# Designing a Minibinder for Thioredoxin, One Mutant at a Time

The target is thioredoxin from Thermoplasmata.

Target sequence: MPDTTGGEEADEDPELLEIRQRKLQEMMNSMSDNGTDTSDWPSAPIEVTDDNIDELSAKYSQLVVDCWAEWCGPCRMLGPTIEEIAGELQGKVVFGKLNTDENRKIPRQYGIMSIPTILYFKEGEVVGKTVGALPKEYIMEAIEQAYPEGS

Starting binder sequence: MTKKEAAEEFIERVEEYLENNPDISEEDRTELEELREVLYVIRNDPDGMEAESKFYYVRLLYKEYKDDEDYLDEELKENLIRMYELITQ

Here is the predicted structure of the unmutated complex.
């Protein structure tokens, strides 16, 4: 029986792909709120205001708020990243956008001195903050720190 | 007047105010120190993205001034208004 061994094609490293997928799944699992049905949570950022933040942070136990303004170039650079993560973490984290030209209470309460700034709410309390238009991986790390498994 | 020149003069007024008014509340002192830090960033590179991110604070203080015209002393008010106009052109 002839044994013909063909050439190898360059493959994506399957070990790295498994690590990435396991990491994402671990984040999804660790962010679930026990006893809460989150299957209908938004998959895109929602509007957050000074008037609705208390309601939203009570409704969504893991709420990430992007503080922004129309004139802010770096805020516009961050937007696509926020949209992407909101879709990837649907059912685990809700993203919101708070327009600082129209809402002064929340930014002032949390000492925001520049935009964009992301506030990480857990069960109605801010547990983290990131400043600047950071790359996706830094925001994902901040999310992991804000919403650790078994918190 | 350029944003850089306006920021430099504003910094000087903030520093003079802090020196001449040692008895202001810690909240007021902290706010002016934060403003000074924002102004340093604007002075350093007024057209850069870091400065643009910091324009937020100038705009915030301007809105607070509009709600309460006694919020700042006259020299600080004049500098705040000038900076606001330059960053919102």
């Amino acid at each position: 029986m002839p044994d013909t061994t063909g050439g190898e094609e360059a493959d994506e490293d399957p070990e790295l792909l498994e690590i990435r997928q396991r990491k994402l799944q671990e984040m999804m699992n660790s962010m679930s709120d026990n006893g809460t049905d989150t299957s209908d949570w938004p998959s895109a950022p929602i509007e957050v205001t000074d008037d609705n933040i208390d309601e939203l942070s009570a409704k969504y136990s893991q709420l990430v708020v992007d503080c922004w303004a129309e004139w802010c170039g770096p805020c516009r650079m961050l937007g696509p990243t926020i949209e992407e993560i909101a879709g990837e973490l649907q059912g685990k984290v809700v993203f919101g956008k708070l327009n600082t030209d129209e809402n002064r209470k929340i930014p002032r309460q949390y000492g925001i001195m520049s935009i964009p700034t992301i506030l990480y709410f857990k069960e109605g309390e801010v547990v983290g903050k990131t400043v600047g238009a950071l790359p996706k991986e830094y925001i994902m790390e901040a999310i992991e720190q804000a919403y650790p498994e078994g918190s | 007047m350029t944003k850089k020149e306006a920021a430099e003069e504003f910094i000087e007024r903030v520093e003079e105010y802090l020196e001449n008014n040692p008895d202001i509340s810690e909240e007021d002192r902290t706010e002016l120190e934060e403003l000074r830090e924002v102004l340093y960033v604007i002075r350093n590179d007024p057209d850069g993205m870091e400065a643009e991110s910091k324009f937020y604070y100038v705009r915030l203080l301007y809105k607070e001034y509009k709600d309460d015209e006694d919020y700042l002393d006259e020299e600080l008010k004049e500098n705040l208004i000038r900076m606001y106009e330059l960053i919102t052109q």

Every structure below, and every verdict on whether a substitution strengthens, weakens or leaves binding unchanged, is computed rather than measured.

## 1. Y56F and Y57H

Both substitutions sit on the binder's helix 3. Tyr56 nestles among the target's Trp71, Thr100, Ile112, Met113, Ser114 and Ile115, while its neighbor Tyr57 lies against the target's Met113.

This double mutant is predicted to destabilize the complex strongly, so the starting design remains the running best. In the model, Phe56 keeps all of Tyr56's contacts and adds the target's Pro107, and His57 still reaches Met113. Elsewhere, the binder's Leu60 loses its contact with the target's Arg108. A likely factor is that histidine is smaller and more polar than tyrosine, a poorer match for a methionine.

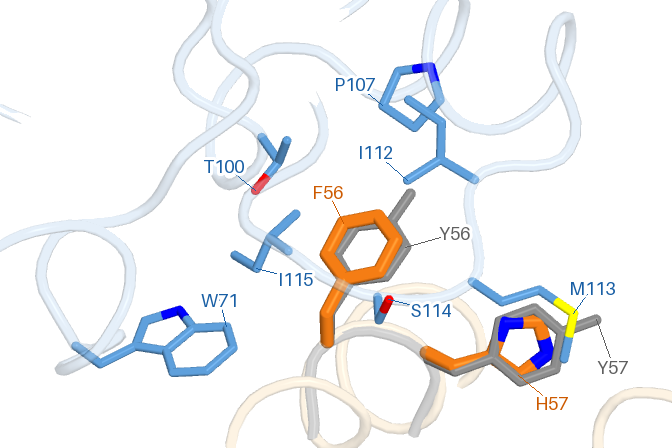
Y56F and Y57H beside target residues Trp71, Thr100, Pro107, Ile112, Met113, Ser114 and Ile115, with the old side chains in gray, the new ones in orange and the target's residues in blue. Only one of the repeated predictions is pictured each time, with dashes for its possible hydrogen bonds; the text goes by what most predictions agree on, which may be fewer bonds.

## 2. Y56F, E74Q and K77L

Y56F returns, now with two substitutions on the binder's helix 4. Tyr56 has the same target neighbors as before; Glu74 and Lys77 have no lasting contact with the target.

The calculation favors this mutant, which becomes the running best and carries all three substitutions forward. Phe56 again gains Pro107, and positions 74 and 77 stay clear of the target. Losing a polar hydroxyl in a mostly nonpolar setting may help, but the three changes are not separated. Since Y56F is shared with the previous mutant, suspicion there now falls on His57.

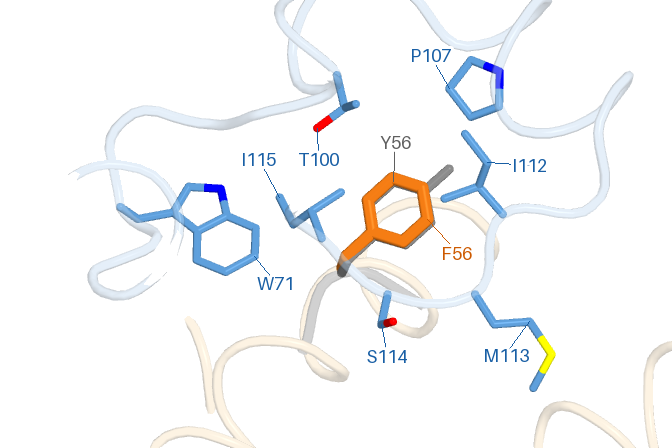
Y56F, with target residues Trp71, Thr100, Pro107, Ile112, Met113, Ser114 and Ile115.

## 3. E31D and Y57M

On the binder's helix 2, Glu31 forms a salt bridge with the target's Arg108. On helix 3, Tyr57 rests against Met113.

By the score, this mutant is inferior to the running best, which stands unchanged. Asp31 preserves the salt bridge, but Met57 makes only light contact with the target's Ile112 and Met113. The binder's Glu52 picks up a contact with the target's Cys72, evidently not enough to compensate. The loss of an aromatic ring at position 57 is a plausible cause, though the shorter acid at 31 may contribute.

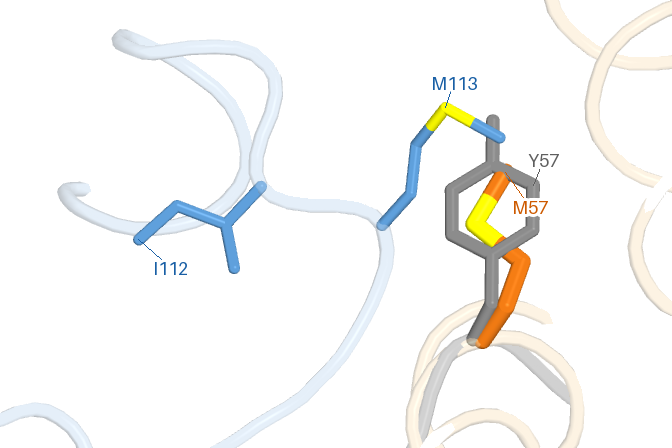
Y57M near target residues Ile112 and Met113.

## 4. E52M and E64Q

Two helix 3 acids are replaced by uncharged residues. Glu52 lies against the target's Trp71, and its side chain hydrogen-bonds to the backbone of Gly73. Glu64 forms a salt bridge with the target's Arg108.

The pair is strongly disfavored by the calculation, and neither substitution is kept. Neither Met52 nor Gln64 is placed with confidence in the model. Neutral glutamine cannot form a salt bridge with Arg108, and methionine is a poor replacement for glutamate's hydrogen bonding; either loss, or both, could be responsible.

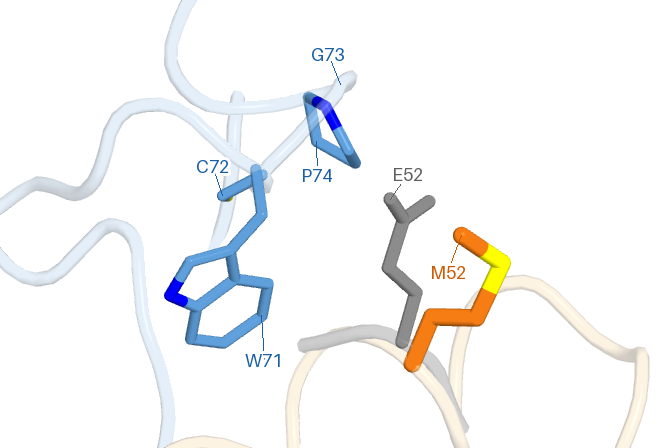
E52M beside target residues Trp71, Cys72, Gly73 and Pro74.

## 5. M49L and E52H

Met49, near the start of the binder's helix 3, touches the target's Pro74 and Met77. Glu52 again brings its contact with Trp71 and its side-chain hydrogen bond to the backbone of Gly73.

Compared with the running best, this mutant is far inferior by the score, so Met49 and Glu52 both stay. Leu49 only grazes Pro74 and His52 only grazes Trp71. The binder's Ser53 also loses its side-chain hydrogen bond to the backbone of the target's Ile115. Replacing glutamate with histidine removes a negative charge and, here, the bond to Gly73, which may account for part of the drop.

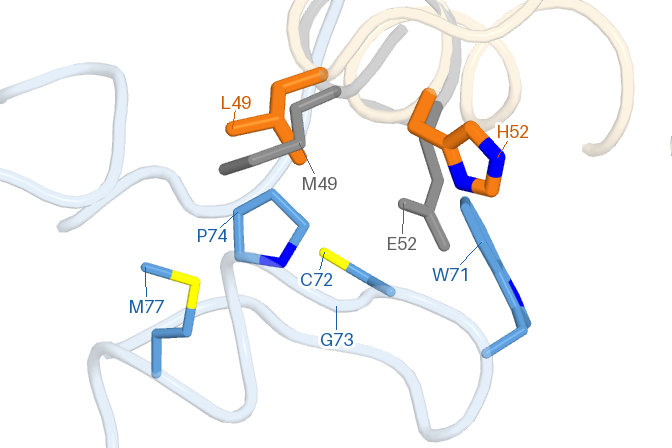
M49L and E52H, with target residues Trp71, Cys72, Gly73, Pro74 and Met77.

## 6. S53I and K63N

Ser53, on helix 3, is bonded to the target's Ile115 twice: backbone to backbone, and from its side chain to Ile115's backbone. Farther along the same helix, Lys63 forms a salt bridge with the target's Asp101, hydrogen-bonds through its side chain to that residue's backbone, and lies along Arg104.

A large destabilization is predicted, and the running best is retained. The model is unsure where either new side chain goes. Isoleucine has no polar group to replace serine's side-chain bond, and asparagine has no charge to pair with Asp101. The two effects cannot be told apart here.

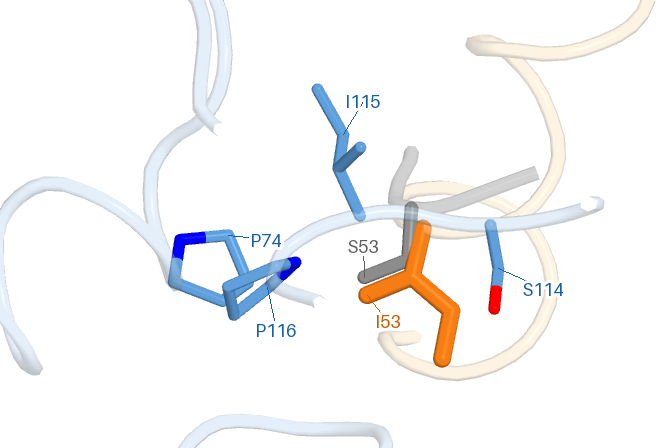
S53I near target residues Pro74, Ser114, Ile115 and Pro116.

## 7. F10L and E34R

Phe10, on the binder's helix 1, has no steady contact with the target. Glu34, on helix 2, rests against the target's Met113.

Superior by the score, this mutant becomes the running best, with Leu10 and Arg34 both carried forward. Arg34 still covers Met113, and Leu10 remains away from the target. Other binder residues gain contacts: Val38 with Met113, and Glu64 with Arg104 through a salt bridge and with Arg108 through packing. Arginine's long side chain suits a broad nonpolar neighbor, but the contacts do not show which substitution brings the gain.

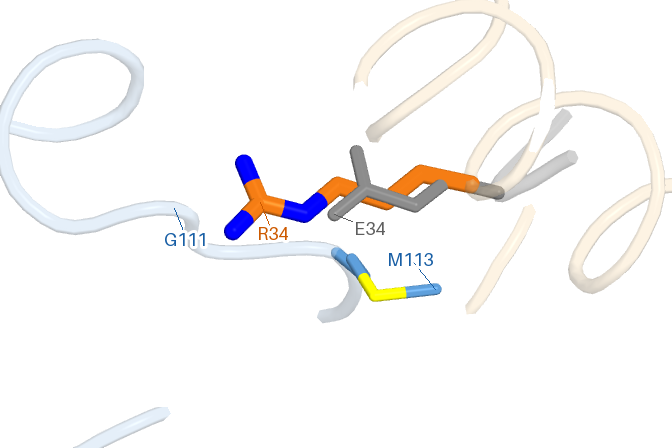
E34R beside target residues Gly111 and Met113.

## 8. Y57T and R59I

Tyr57 lies against the target's Met113, and Arg59, also on helix 3, against Trp71.

The calculation strongly disfavors the combination, and both original residues remain in the running best. Neither Thr57 nor Ile59 has a trustworthy position in the model. Threonine is much smaller than tyrosine and lacks its ring, so weaker cover over Met113 is one reasonable explanation; the loss of arginine's charge and length at 59 may matter as well.

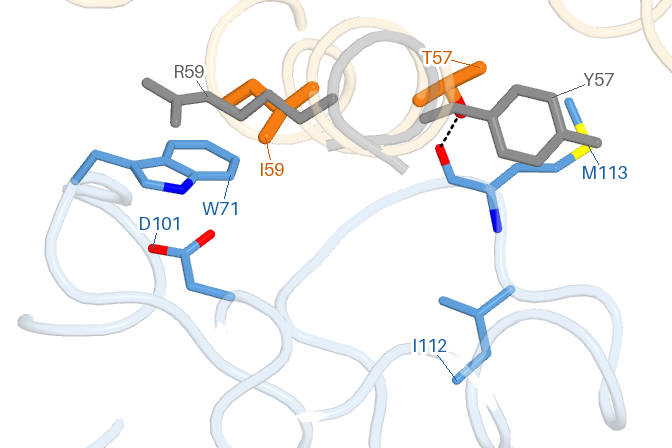
Y57T and R59I, with target residues Trp71, Asp101, Ile112 and Met113.

## 9. E31D and Y65F

E31D appears again with a new partner. Glu31 has its salt bridge with the target's Arg108, which Tyr65, on helix 3, touches only lightly.

This mutant is predicted to destabilize the complex, so the running best does not change. Asp31 still pairs with Arg108, and the binder's Glu27 even adds a salt bridge to the same arginine, yet Phe65 loses steady contact. Phenylalanine lacks the polar hydroxyl that tyrosine can offer a charged arginine, which may be part of the cost.

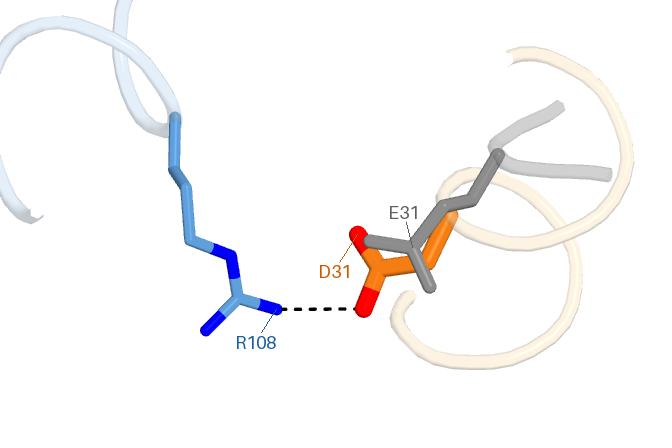
E31D beside the target's Arg108.

## 10. F56Y, Y57F and L60M

Three helix 3 residues change together. Phe56 sits among Trp71, Thr100, Pro107, Ile112, Met113, Ser114 and Ile115 of the target; Tyr57 covers Met113; Leu60 lies against Arg104 and Arg108.

The score barely distinguishes this mutant from the running best, which is kept. Tyr56 gives up Pro107, Phe57 holds Met113, and Met60 keeps Arg108 but not Arg104. The binder's Val38 loses Met113, and Glu64 loses its salt bridge with Arg104. Because each replacement resembles the original in size and largely nonpolar character, a near-neutral result is unsurprising.

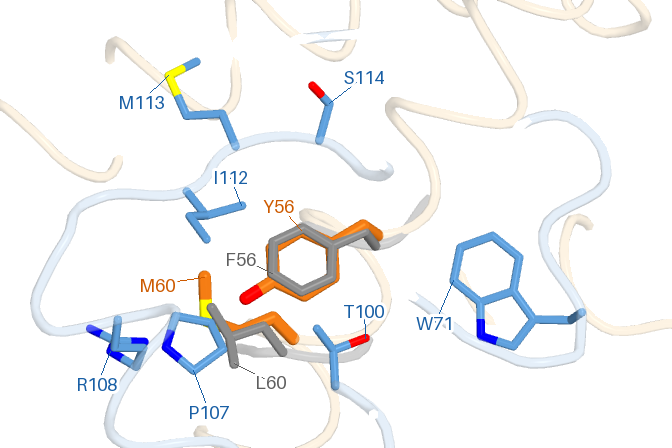
F56Y and L60M, with target residues Trp71, Thr100, Pro107, Arg108, Ile112, Met113 and Ser114.

## 11. L10F and Y57M

L10F restores the starting residue at a helix 1 position without steady target contact. Y57M again replaces the tyrosine over the target's Met113.

The result is far inferior by the score, and Leu10 and Tyr57 stay in place. Met57 does hold on to Met113 this time, while the binder's Glu64 loses its packing against Arg108. Missing aromaticity at 57 again fits the outcome, but the contacts alone do not explain so large a drop.

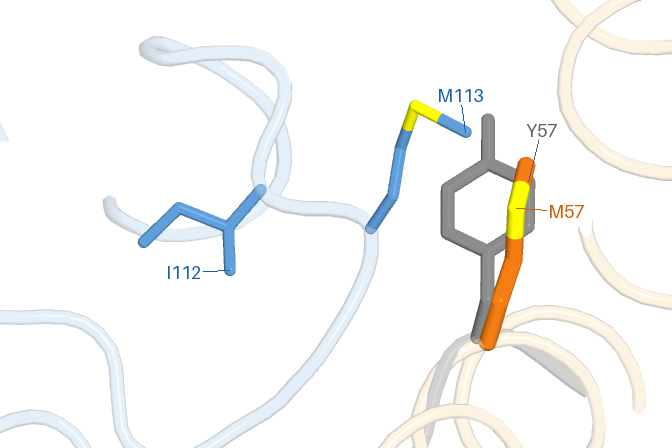
Y57M near target residues Ile112 and Met113.

## 12. E37M, V38M and K63E

On helix 2, Glu37 and Val38 both touch the target's Met113. On helix 3, Lys63 has its salt bridge and side-chain hydrogen bond to Asp101, plus contact with Arg104.

The calculation disfavors this triple mutant, leaving the running best as it was. Met37 loses steady contact and Met38 keeps Met113. Glu63 switches partners, forming a salt bridge with Arg104, while the binder's Glu64 loses its own bridge to that residue. Glutamate carries the same charge as Asp101, so the original pairing is impossible, a probable contributor among three changes.

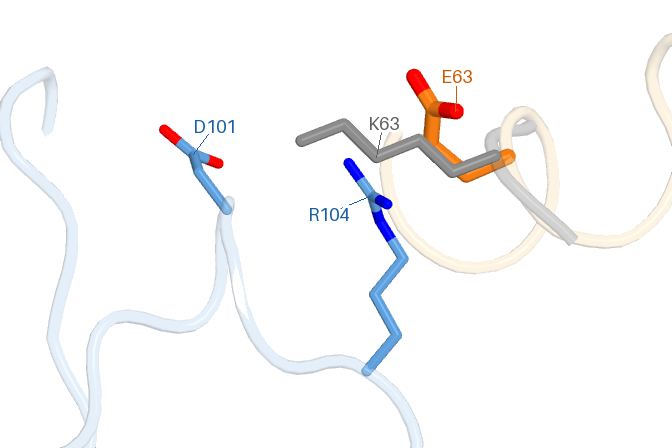
K63E beside target residues Asp101 and Arg104.

## 13. E37Y and Y57I

Glu37 and Tyr57, on neighboring binder helices, both contact the target's Met113.

A strong destabilization is predicted, and neither substitution is adopted. Tyr37 and Ile57 both lack a confident placement. Isoleucine is nonpolar but has no ring, which suggests that greasiness alone does not meet the need at position 57, although Tyr37 may share the blame.

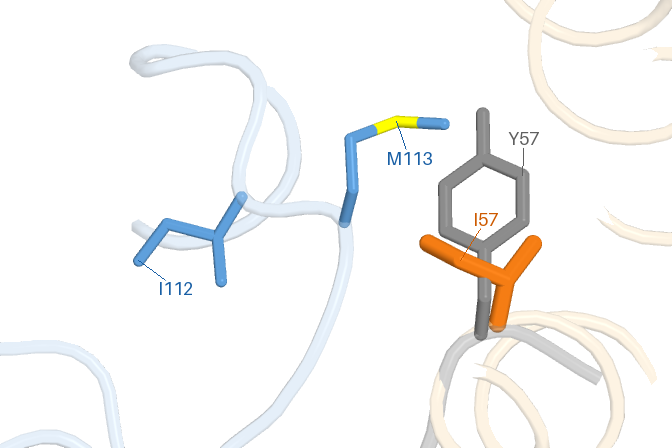
Y57I near target residues Ile112 and Met113.

## 14. K54H and E64D

Lys54, on helix 3, touches the target's Ser114. Glu64, farther along, has a salt bridge with Arg104 and lies against Arg108.

This mutant is predicted to stabilize the complex relative to the running best and takes its place, carrying His54 and Asp64 forward. His54 keeps Ser114. Asp64 now forms salt bridges with both Arg104 and Arg108, while the binder's Glu52 loses its side-chain hydrogen bond to the backbone of Gly73. Pairing one acid with two positive residues is a sensible source of the gain, though K54H is not ruled out.

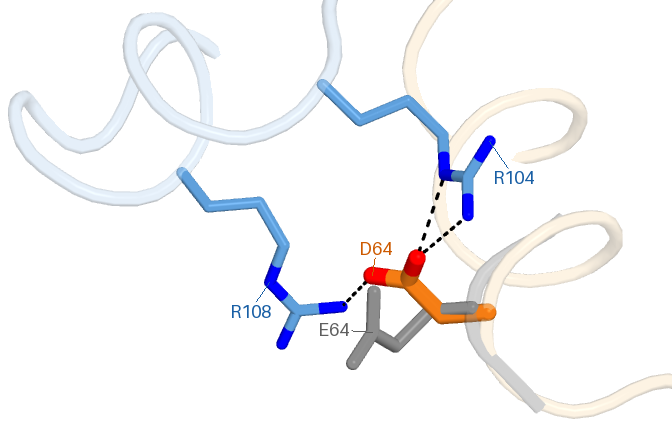
E64D beside target residues Arg104 and Arg108.

## 15. R34D, H54A and L61F

Arg34, on helix 2, covers the target's Met113. On helix 3, His54 touches Ser114 and Leu61 brushes Arg108.

The mutant is strongly disfavored by the calculation, and none of its substitutions enters the running best. Asp34 still reaches Met113, Ala54 merely skims Met113 and Ser114, and Phe61 has no steady contact. Glu52 regains its bond to Gly73, without rescuing the score. Alanine's small side chain offers less contact at 54, but the share owed to each change is unknown.

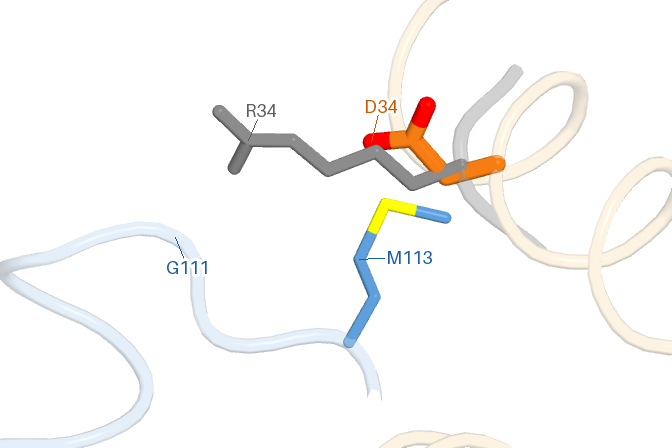
R34D, with target residues Gly111 and Met113.

## 16. F56L and Y57F

Phe56 fills its pocket between the target's Trp71, Thr100, Pro107, Ile112, Met113, Ser114 and Ile115, next to Tyr57 on Met113.

By the score, this mutant is practically level with the running best and is not carried forward. Leu56 keeps Thr100, Ile112, Ser114 and Ile115 but gives up Trp71, Pro107 and Met113. Phe57 stays on Met113, Glu52 recovers its bond to Gly73, and the binder's Leu60 gains Pro107. These gains may offset the smaller side chain at 56.

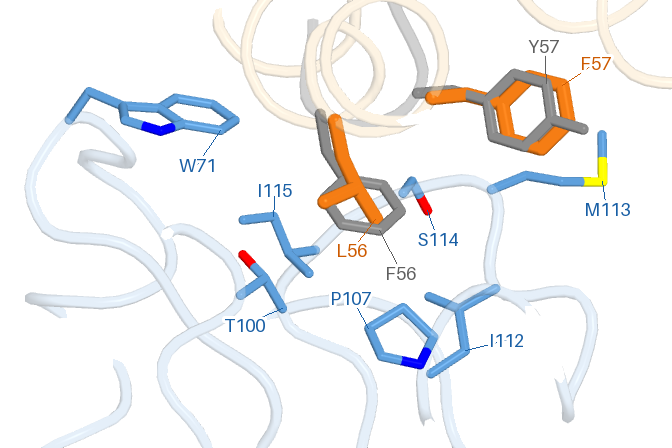
F56L and Y57F beside target residues Trp71, Thr100, Pro107, Ile112, Met113, Ser114 and Ile115.

## The final design

The overall best is the mutant from section 14. It differs from the start by F10L, E34R, K54H, Y56F, E64D, E74Q and K77L, and the calculation strongly favors it over the starting design.

Final binder sequence: MTKKEAAEELIERVEEYLENNPDISEEDRTELERLREVLYVIRNDPDGMEAESHFFYVRLLYKDYKDDEDYLDQELLENLIRMYELITQ

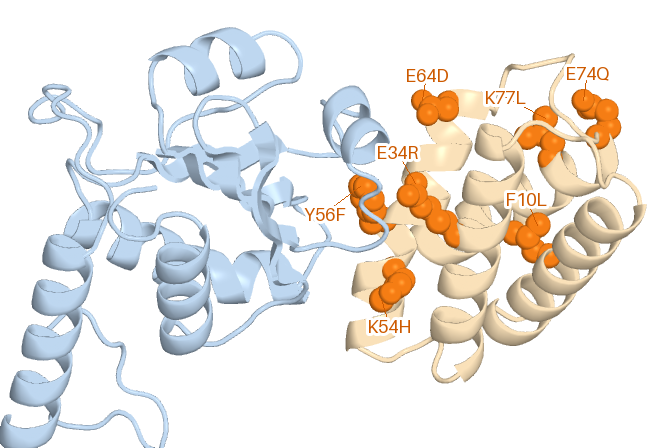
The whole final complex, with the target in pale blue, the binder in pale orange and the side chains that differ from the start as orange spheres.

## What this target wants from a binder

The predictions favor a binder whose helix 3 carries most of the interface, with helix 2 in support.

At its center, position 56 needs a sizable nonpolar side chain among Trp71, Ile112, Met113 and Ile115; phenylalanine, tyrosine and leucine all appear workable. Position 57 is pickier. Tyrosine, and apparently phenylalanine, suit Met113, while every mutant with histidine, methionine, threonine or isoleucine there scores worse.

Around that center, charge and polarity matter. Keep lysine at 63 to pair with Asp101, and an acid at 64 to pair with Arg104 and Arg108; aspartate looks best so far. Glutamate at 31 is the safer partner for Arg108, since both mutants with aspartate do worse, though each has a second change. Keep serine at 53 for its bonds to Ile115, and glutamate at 52 beside Trp71. Its bond to Gly73 comes and goes, so it seems helpful at most.

Arginine at 34 and histidine at 54 belong to favored mutants, but their individual value is unproven. Met49 and Arg59 are also best left alone, as the only mutants that change them fare much worse.

Avoid neutralizing the charged positions, putting a greasy residue at 53, or shrinking the aromatic side chain at 57. Because most substitutions were tried in company, these are leanings to test one at a time.